Student: The site on this copper-binding protein from Pseudomonas aeruginosa features its only tryptophan, just ahead of two prolines. The target sequence is: MKTRYLYATLLLALTFGAQAETMPGMAMEDMQTQQAAATATAEGTVKAIAPDRASITVAHGAVPTLRWPPMTMRFKITPEQSHGLTVGDRVTFDFRVDAGAASIVAIRRQ

The starting antibody Fv is: VH: QVQLQQPGAELVKPGASVKVSCKASGYTFTDFNTYWVKQRPGQGLEWIGRIDPFAGDTNYNQKFKGKATLTVDKSSSTAYMQLSSLTSEDSAVYYCAIPDYSGGPFKFYWGQGTSVTVSS VL: DIVMTQSQKFMSTSVGDRVSVTCKASQNKDGYRAWYQQKPGQSPKALIYSEDERASGVPDRFTGSGSGTDFTLTISNVQSEDLAEYFCQQFGSEHSTFGAGTKLELK

Predicted complex (target, then binder):
Amino acid sequence: MKTRYLYATLLLALTFGAQAETMPGMAMEDMQTQQAAATATAEGTVKAIAPDRASITVAHGAVPTLRWPPMTMRFKITPEQSHGLTVGDRVTFDFRVDAGAASIVAIRRQ
Amino acid sequence: QVQLQQPGAELVKPGASVKVSCKASGYTFTDFNTYWVKQRPGQGLEWIGRIDPFAGDTNYNQKFKGKATLTVDKSSSTAYMQLSSLTSEDSAVYYCAIPDYSGGPFKFYWGQGTSVTVSS
Amino acid sequence: DIVMTQSQKFMSTSVGDRVSVTCKASQNKDGYRAWYQQKPGQSPKALIYSEDERASGVPDRFTGSGSGTDFTLTISNVQSEDLAEYFCQQFGSEHSTFGAGTKLELK
């Protein structure tokens, strides 16, 4: 029972996946499951800190393990992790991408 | 499922302004930069700029400074691009796009585009 | 900005051929590099992202490669549905530029 449903579901999803993949986009259901808990490391400059200190914007260098280019993006953070950070700080940080959100695991000033 | 909904077409007069919408769904709108791209018939794609919908800050291609203005409405999860002082050179298809940070190799997800026609 | 040059505007081919669409960046910088296919009246369709990763559902006959400033989209065993325009993209540090495109046509 499980095996028949699982194979049929996967085959149908793969068959129609080509239509969904004609546009650059997010294949959330499968990739999200496969990539939970992956941790990556980046370096960059803090460009903004949210008023509640629950997120920061970092202009970061390339992230080779994810094949990410240099870019400026927002990372979720805790007030404890953001303590002492100011705009303009050079940082090294570990982060995780879960469900489309990037979250700081550890961060330090250089 | 991520969707970037754009109107199919806009017909506008020279000298006027137009505001092209990009309504986002299937993701947290404020977590992703929204980017805008122009494509004229028979020509390549041109990067216009991006907006961070959380902070509202923008970065523009120098060519489009003064022509394009990017804004967002967080409550409707909608990004906007306003084109001012329209001429025939502004007739093009305009796309919104977001980067895919969810995992795997980096890529962009694109809206279906809005065809702007500036009638002479 | 990094200029992306596709020196061939048009390429003539036959079904079954192997063709290579080339793109040259004006600078060797870290960045994201992608290839798009576009047919008339359609949005660009991603073929290759991160230089050599095929998008889901893209046939094995499409391959991306490159190093430094030179990179290539290769189509082996060209099919009639591959007749389209192909664009390269570079993105990095909040800037993106695109090649002017290469139209693939049947002989």
């Amino acid at each position: 029972m499980k095996t028949r449903y699982l194979y049929a579901t996967l085959l149908l999803a793969l068959t129609f996946g080509a239509q969904a993949e004609t546009m650059p986009g997010m294949a959330m259901e499968d990739m999200q499951t496969q990539q939970a808990a992956a941790t990556a490391t980046a370096e960059g400059t803090v460009k903004a800190i949210a008023p509640d200190r629950a997120s920061i914007t970092v202009a970061h260098g390339a992230v080779p393990t994810l094949r990410w280019p240099p870019m400026t993006m927002r990372f979720k953070i805790t007030p404890e992790q953001s303590h002492g950070l100011t705009v303009g700080d050079r940082v090294t940080f570990d982060f995780r991408v879960d469900a489309g959100a990037a979250s700081i695991v550890a961060i330090r000033r250089q | 499922q991520v969707q970037l909904q754009q109107p199919g077409a806009e017909l506008v007069k020279p000298g006027a302004s137009v505001k092209v919408s990009c309504k986002a769904s299937g993701y947290t709108f404020t977590d992703f930069n929204t980017y805008w791209v122009k494509q004229r018939p028979g020509q390549g794609l041109e990067w216009i700029g991006r907006i961070d919908p959380f902070a509202g800050d923008t970065n523009y291609n120098q060519k489009f400074k003064g022509k394009a203005t990017l804004t967002v409405d967080k409550s409707s999860s909608t990004a906007y691009m306003q084109l001012s002082s329209l001429t025939s050179e502004d007739s093009a298809v305009y796309y919104c796009a977001i980067p895919d940070y969810s995992g795997g190799p980096f890529k962009f997800y694109w809206g279906q585009g809005t065809s702007v026609t500036v009638s002479s | 900005d990094i200029v992306m040059t596709q020196s061939q505007k048009f390429m003539s081919t036959s079904v079954g051929d192997r063709v290579s669409v080339t793109c040259k960046a004006s600078q060797n910088k870290d960045g994201y590099r992608a290839w798009y296919q576009q047919k008339p009246g359609q949005s660009p369709k991603a073929l290759i992202y991160s230089e050599d990763e095929r998008a889901s559902g893209v046939p094995d006959r499409f391959t991306g490669s490159g190093s430094g400033t030179d990179f290539t989209l290769t189509i082996s065993n060209v099919q009639s549905e591959d007749l389209a325009e192909y664009f390269c993209q570079q993105f990095g540090s909040e800037h993106s530029t695109f090649g002017a495109g290469t139209k693939l046509e049947l002989k």

How should I read the positions?

Tutor: Numbering runs sequentially along each chain. HC and LC mark the antibody's heavy and light chains, and unmarked residues are the target's. Every structure and binding effect here is computed, not measured. Each mutant is compared with the parent, the best design so far.

Student: Is LC Phe91Leu predicted to enhance binding?

Tutor: No, it is predicted to reduce it sharply. The CDR-L3 phenylalanine lies against Pro69 and Met71, while leucine keeps only Pro69 and the pose shifts. The smaller side chain probably cannot span this nonpolar patch.

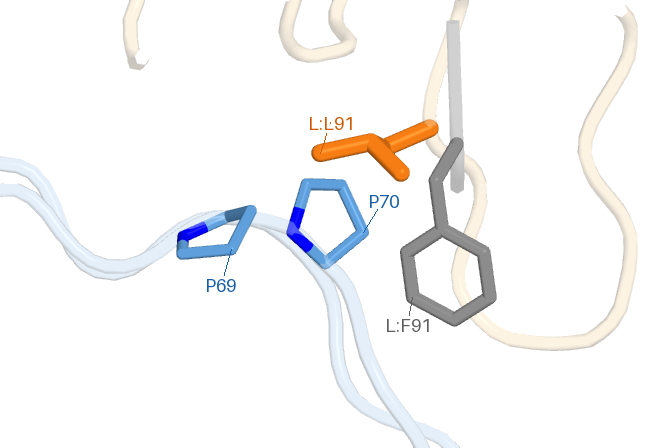
LC Phe91Leu near Pro69 and Pro70, with the old binder overlaid on the new pose (old side chain gray, new orange, target blue). Each close-up shows one of several predicted models, with close polar atoms joined by dashes; the discussion ignores those that don't recur across predictions.

Student: Should LC Glu53Gln keep, gain or lose binding?

Tutor: It is likely to keep it. The CDR-L2 salt bridge to Arg67 becomes simple packing as the pose shifts. Neighboring LC Asp52 still pairs with that arginine, which may suffice.

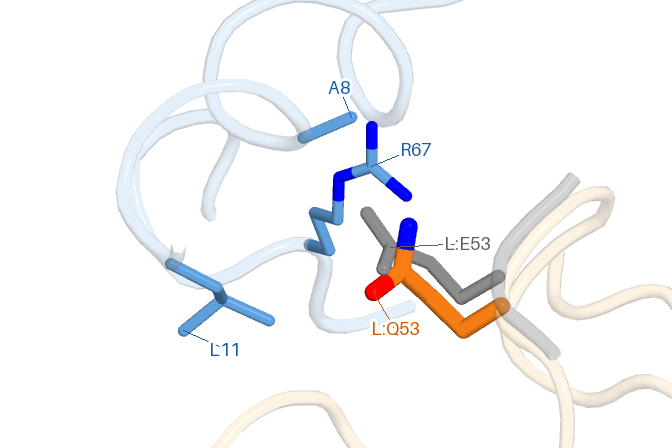
LC Glu53Gln with Arg67, the old binder overlaid on the new pose.

Student: Is HC Thr30Ile/Tyr101Lys/Ser102Lys neutral?

Tutor: No, it is predicted to be detrimental. HC position 30 loses its backbone hydrogen bond to Arg74, and HC Lys101 keeps the tyrosine's contacts with Trp68 and Met73 but not Met71. HC position 102 only grazes the target either way. The HC Asp31 salt bridge to Lys76 also goes, and no substitution can be blamed alone.

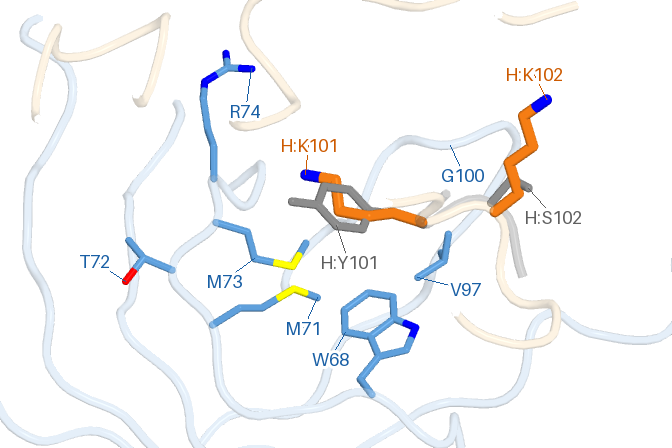
HC Tyr101Lys/Ser102Lys near Trp68, Met71, Met73 and Gly100.

Student: Does HC Ile98Glu/Phe106Lys/Phe108His enhance binding?

Tutor: No, predicted binding falls steeply, and no reliable pose emerges. Of these CDR-H3 residues, only HC Phe106 had steady target contacts, with Trp68, Pro69 and Met71. Lysine may suit that nonpolar surface poorly, but the other substitutions could also disturb the loop.

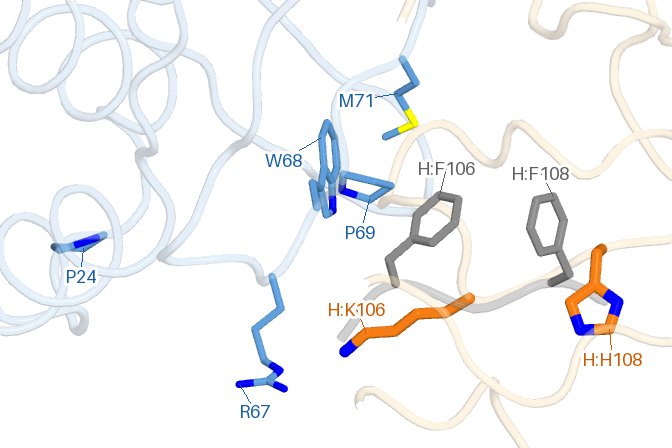
HC Phe106Lys/Phe108His with Trp68, Pro69 and Met71.

Student: What is expected of HC Asp52Glu?

Tutor: It is likely to gain binding, and becomes the parent. The CDR-H2 aspartate only brushes Thr57, whereas glutamate, one methylene longer, rests against Arg74. The pose shifts and HC Arg50 meets Thr72. The extra reach seems useful.

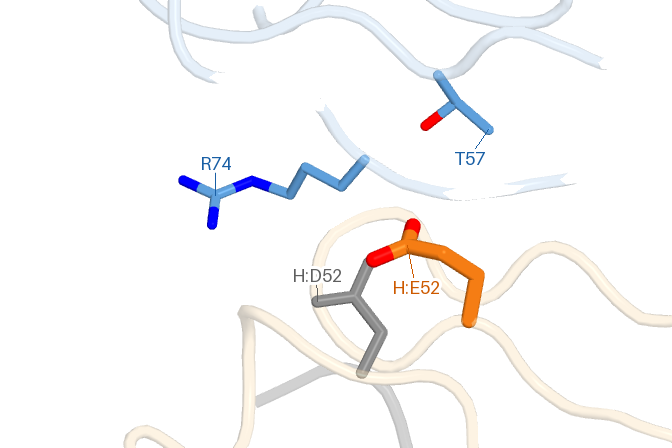
HC Asp52Glu beside Thr57 and Arg74.

Student: Is HC Tyr101His a neutral change?

Tutor: No, it is predicted to be beneficial and is carried forward. Histidine keeps the tyrosine's packing on Trp68, Met71 and Met73, and also meets Gly100, hydrogen bonding to its backbone. A compact ring with polar nitrogens plausibly suits a spot where nonpolar side chains adjoin exposed backbone.

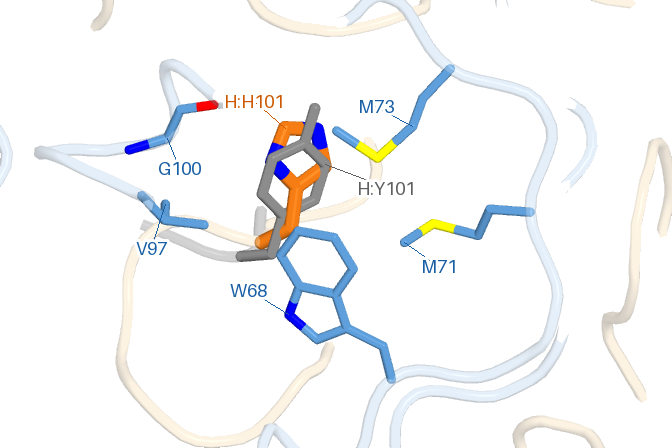
HC Tyr101His among Trp68, Met71, Met73 and Gly100.

Student: Does HC Phe54Arg improve binding?

Tutor: No, the prediction is a large loss. The CDR-H2 phenylalanine lies against Arg74. Arginine touches it too, but brings positive charges together, and the antibody adopts a different pose. Repulsion is the likely cause.

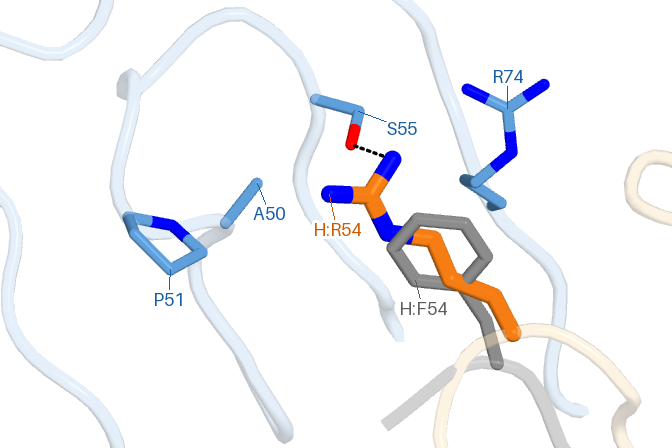
HC Phe54Arg near Ala50, Ser55 and Arg74.

Student: On this parent, would LC Phe91Leu keep, gain or lose binding?

Tutor: It is again likely to lose a great deal. Leucine holds Pro69 but gives up Met71, and in the shifted pose HC His101 leaves Met71 too. New contacts between HC Glu52 and Thr57 evidently do not compensate.

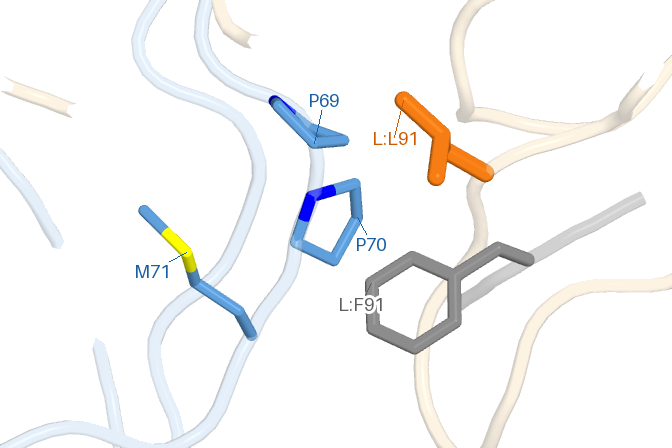
LC Phe91Leu beside Pro69, Pro70 and Met71.

Student: Is HC Asp31Asn/Ala55Ser/Phe106Pro neutral for binding?

Tutor: No, it is predicted to help, and becomes the parent. In CDR-H1, HC Asn31 trades salt bridges with Arg74 and Lys76 for a hydrogen bond to Arg74 and added packing on Gly100. HC Ser55 hydrogen bonds to Thr57, where alanine had no steady contact, and HC Glu52 now does likewise. HC Pro106 keeps Pro69 and Met71 and regains Trp68. The credit cannot be divided among them.

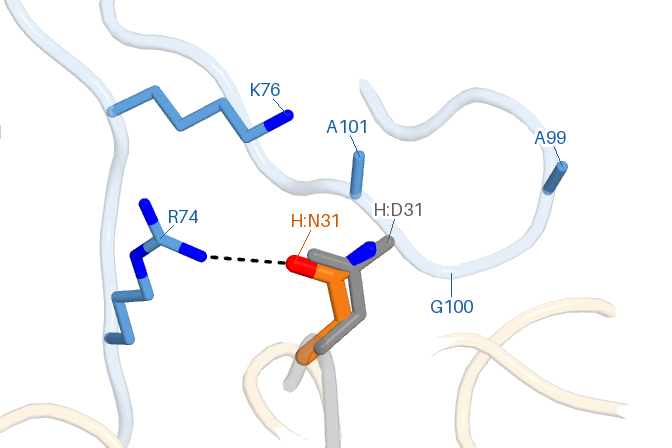
HC Asp31Asn near Arg74, Lys76, Gly100 and Ala101.

Student: Does reverting with HC Glu52Asp enhance binding?

Tutor: No, it is predicted to reduce it. Aspartate forms a salt bridge with Arg74, but loses glutamate's hydrogen bond to Thr57 and its packing on Thr57, Met73 and Arg74. Reach apparently matters more than that charge pair.

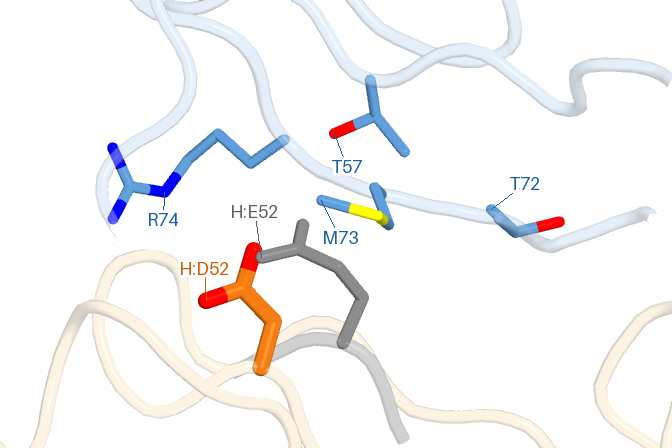
HC Glu52Asp among Thr57, Met73 and Arg74.

Student: How should HC His101Leu fare?

Tutor: It is likely to lose binding. Leucine covers Trp68, Met71 and Met73, but the hydrogen bonds to Trp68 and Gly100 disappear, along with packing on Gly100. Like tyrosine, it misses that glycine, suggesting that nonpolar contact alone is second best.

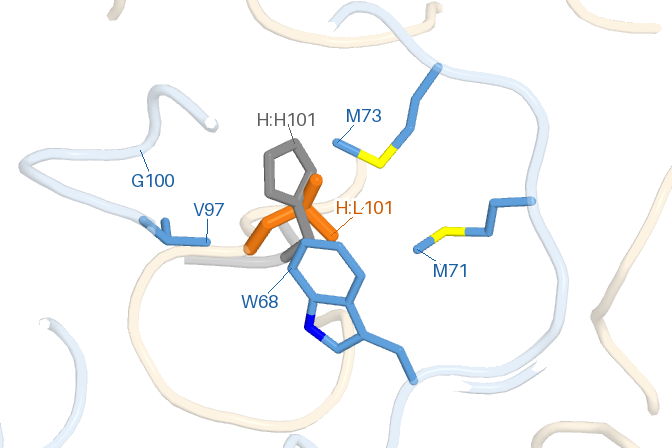
HC His101Leu among Trp68, Met71, Met73 and Gly100.

Student: Is LC Glu94Gly neutral?

Tutor: Yes, it is predicted to be, so the parent stays. The CDR-L3 glutamate's hydrogen bond to Thr72 vanishes, and glycine merely skims Pro70. That bond seems to contribute little.

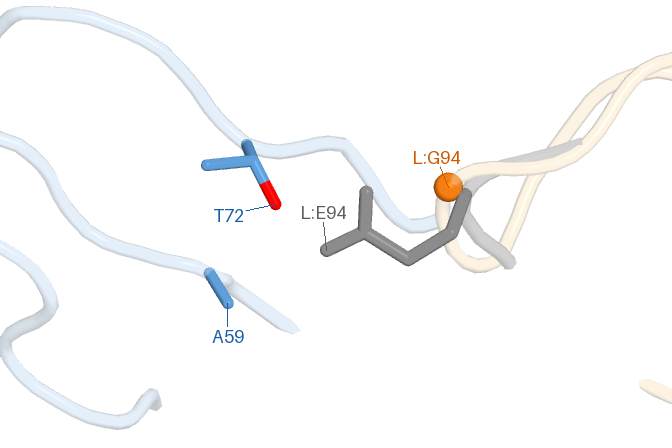
LC Glu94Gly near Ala59 and Thr72.

Student: Does LC Ser50Gly strengthen binding?

Tutor: No, predicted binding is essentially unaltered. This CDR-L2 residue hydrogen bonds to Arg67 through its backbone, which glycine does just as well.

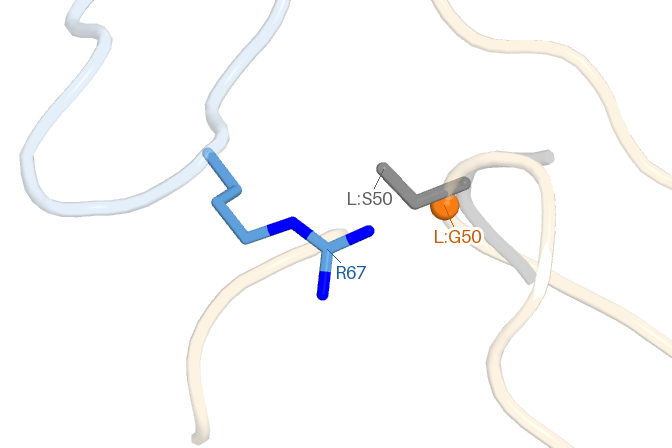
LC Ser50Gly beside Arg67.

Student: And would LC Ser50Tyr keep, gain or lose binding?

Tutor: It is likely to keep it. The pose shifts, and packing against Arg67 replaces the backbone hydrogen bond, perhaps an even trade.

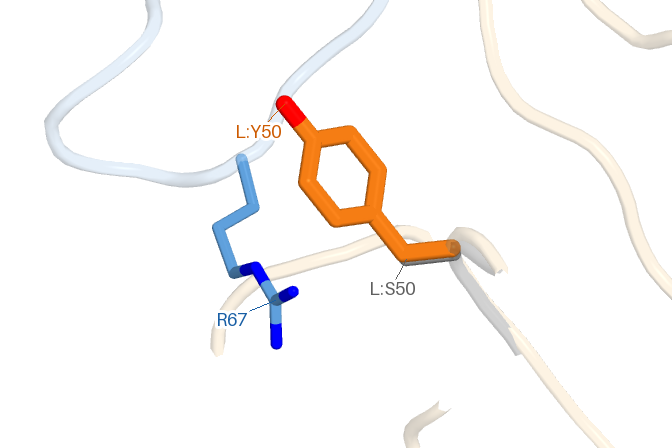
LC Ser50Tyr beside Arg67, the old binder overlaid on the new pose.

Student: Is HC Asn33Ser a neutral substitution?

Tutor: Yes, the prediction is neutral. Serine preserves this CDR-H1 hydrogen bond to the Thr72 backbone. HC Asn31 and HC His101 lose hydrogen bonds, while packing on Met71 and Ala99 appears. These may offset each other, so histidine's advantage may not rest on its hydrogen bonds alone.

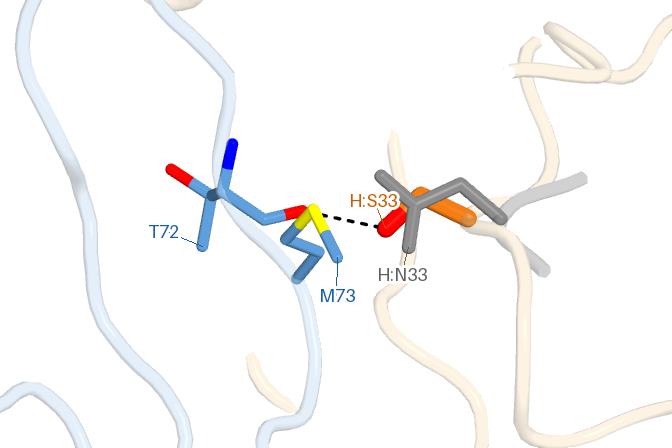
HC Asn33Ser beside Thr72 and Met73.

Student: Does LC Ser93Arg enhance binding?

Tutor: No, it is expected to stay about the same. The CDR-L3 backbone still hydrogen bonds to the Pro70 backbone, and arginine's added packing on that proline brings no evident benefit.

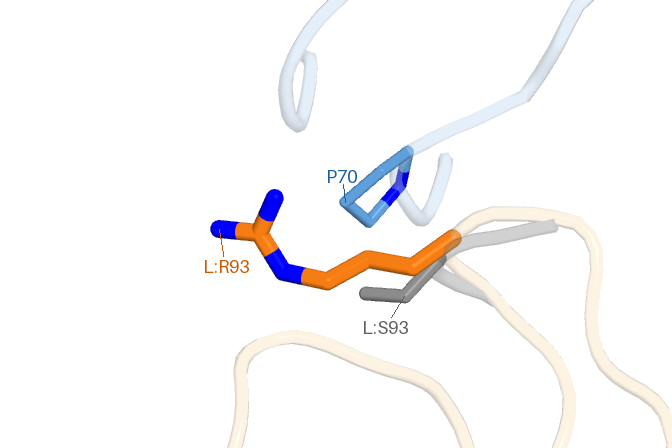
LC Ser93Arg beside Pro70.

Student: What is the outlook for HC Phe54Leu?

Tutor: It is likely to lose binding. Phenylalanine spans Ala50, Ser55 and Arg74, whereas leucine reaches only Arg74. The pose shifts, and HC Glu52 loses packing on Thr57 and Met73. Since arginine also fares badly, a broad, uncharged ring seems preferred.

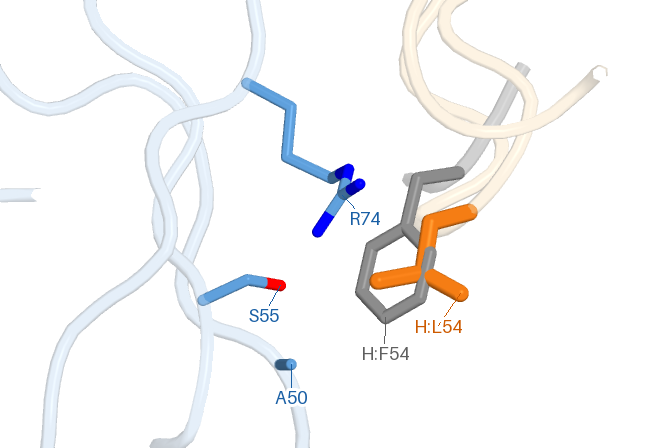
HC Phe54Leu near Ala50, Ser55 and Arg74.

Student: Is LC Ser93Phe neutral?

Tutor: Yes, it is predicted to be. Like arginine, phenylalanine adds packing on Pro70 and retains the backbone hydrogen bond, so the side chain appears to matter little.

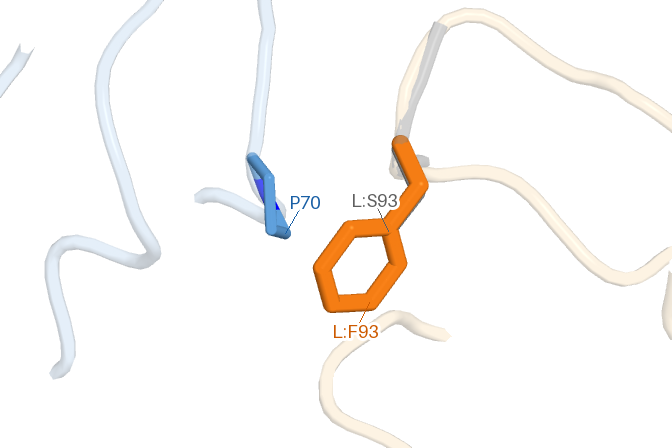
LC Ser93Phe beside Pro70.

Student: Which design comes out best?

Tutor: The one carrying HC Asp31Asn/Asp52Glu/Ala55Ser/Tyr101His/Phe106Pro. It has a confidently modelled interface and is predicted to bind far better than the start. Its sequence is: VH: QVQLQQPGAELVKPGASVKVSCKASGYTFTNFNTYWVKQRPGQGLEWIGRIEPFSGDTNYNQKFKGKATLTVDKSSSTAYMQLSSLTSEDSAVYYCAIPDHSGGPPKFYWGQGTSVTVSS VL: DIVMTQSQKFMSTSVGDRVSVTCKASQNKDGYRAWYQQKPGQSPKALIYSEDERASGVPDRFTGSGSGTDFTLTISNVQSEDLAEYFCQQFGSEHSTFGAGTKLELK

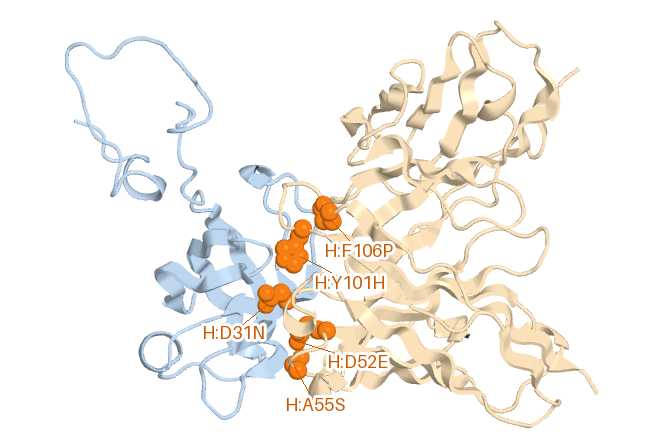
The final complex, with the target pale blue, the binder pale orange and side chains that differ from the start as orange spheres.

Student: So what does this target want from a binder?

Tutor: The predictions favor covering the nonpolar stretch of Trp68, Pro69, Met71 and Met73. That calls for phenylalanine at LC 91 and histidine, rather than tyrosine or leucine, at HC 101. Around Thr57 and Arg74, they favor the reach of glutamate at HC 52 and the ring of phenylalanine at HC 54. HC Asn31, HC Ser55 and HC Pro106 are supported only as a group.

LC positions 50, 53, 93 and 94 tolerate the substitutions tried, and HC 33 accepts serine. The predictions argue against leucine in place of the key rings, shortening HC Glu52, and a positive charge at HC 54 beside Arg74. Lysines facing the Trp68 patch also look unfavorable, though they appear only in combined mutants.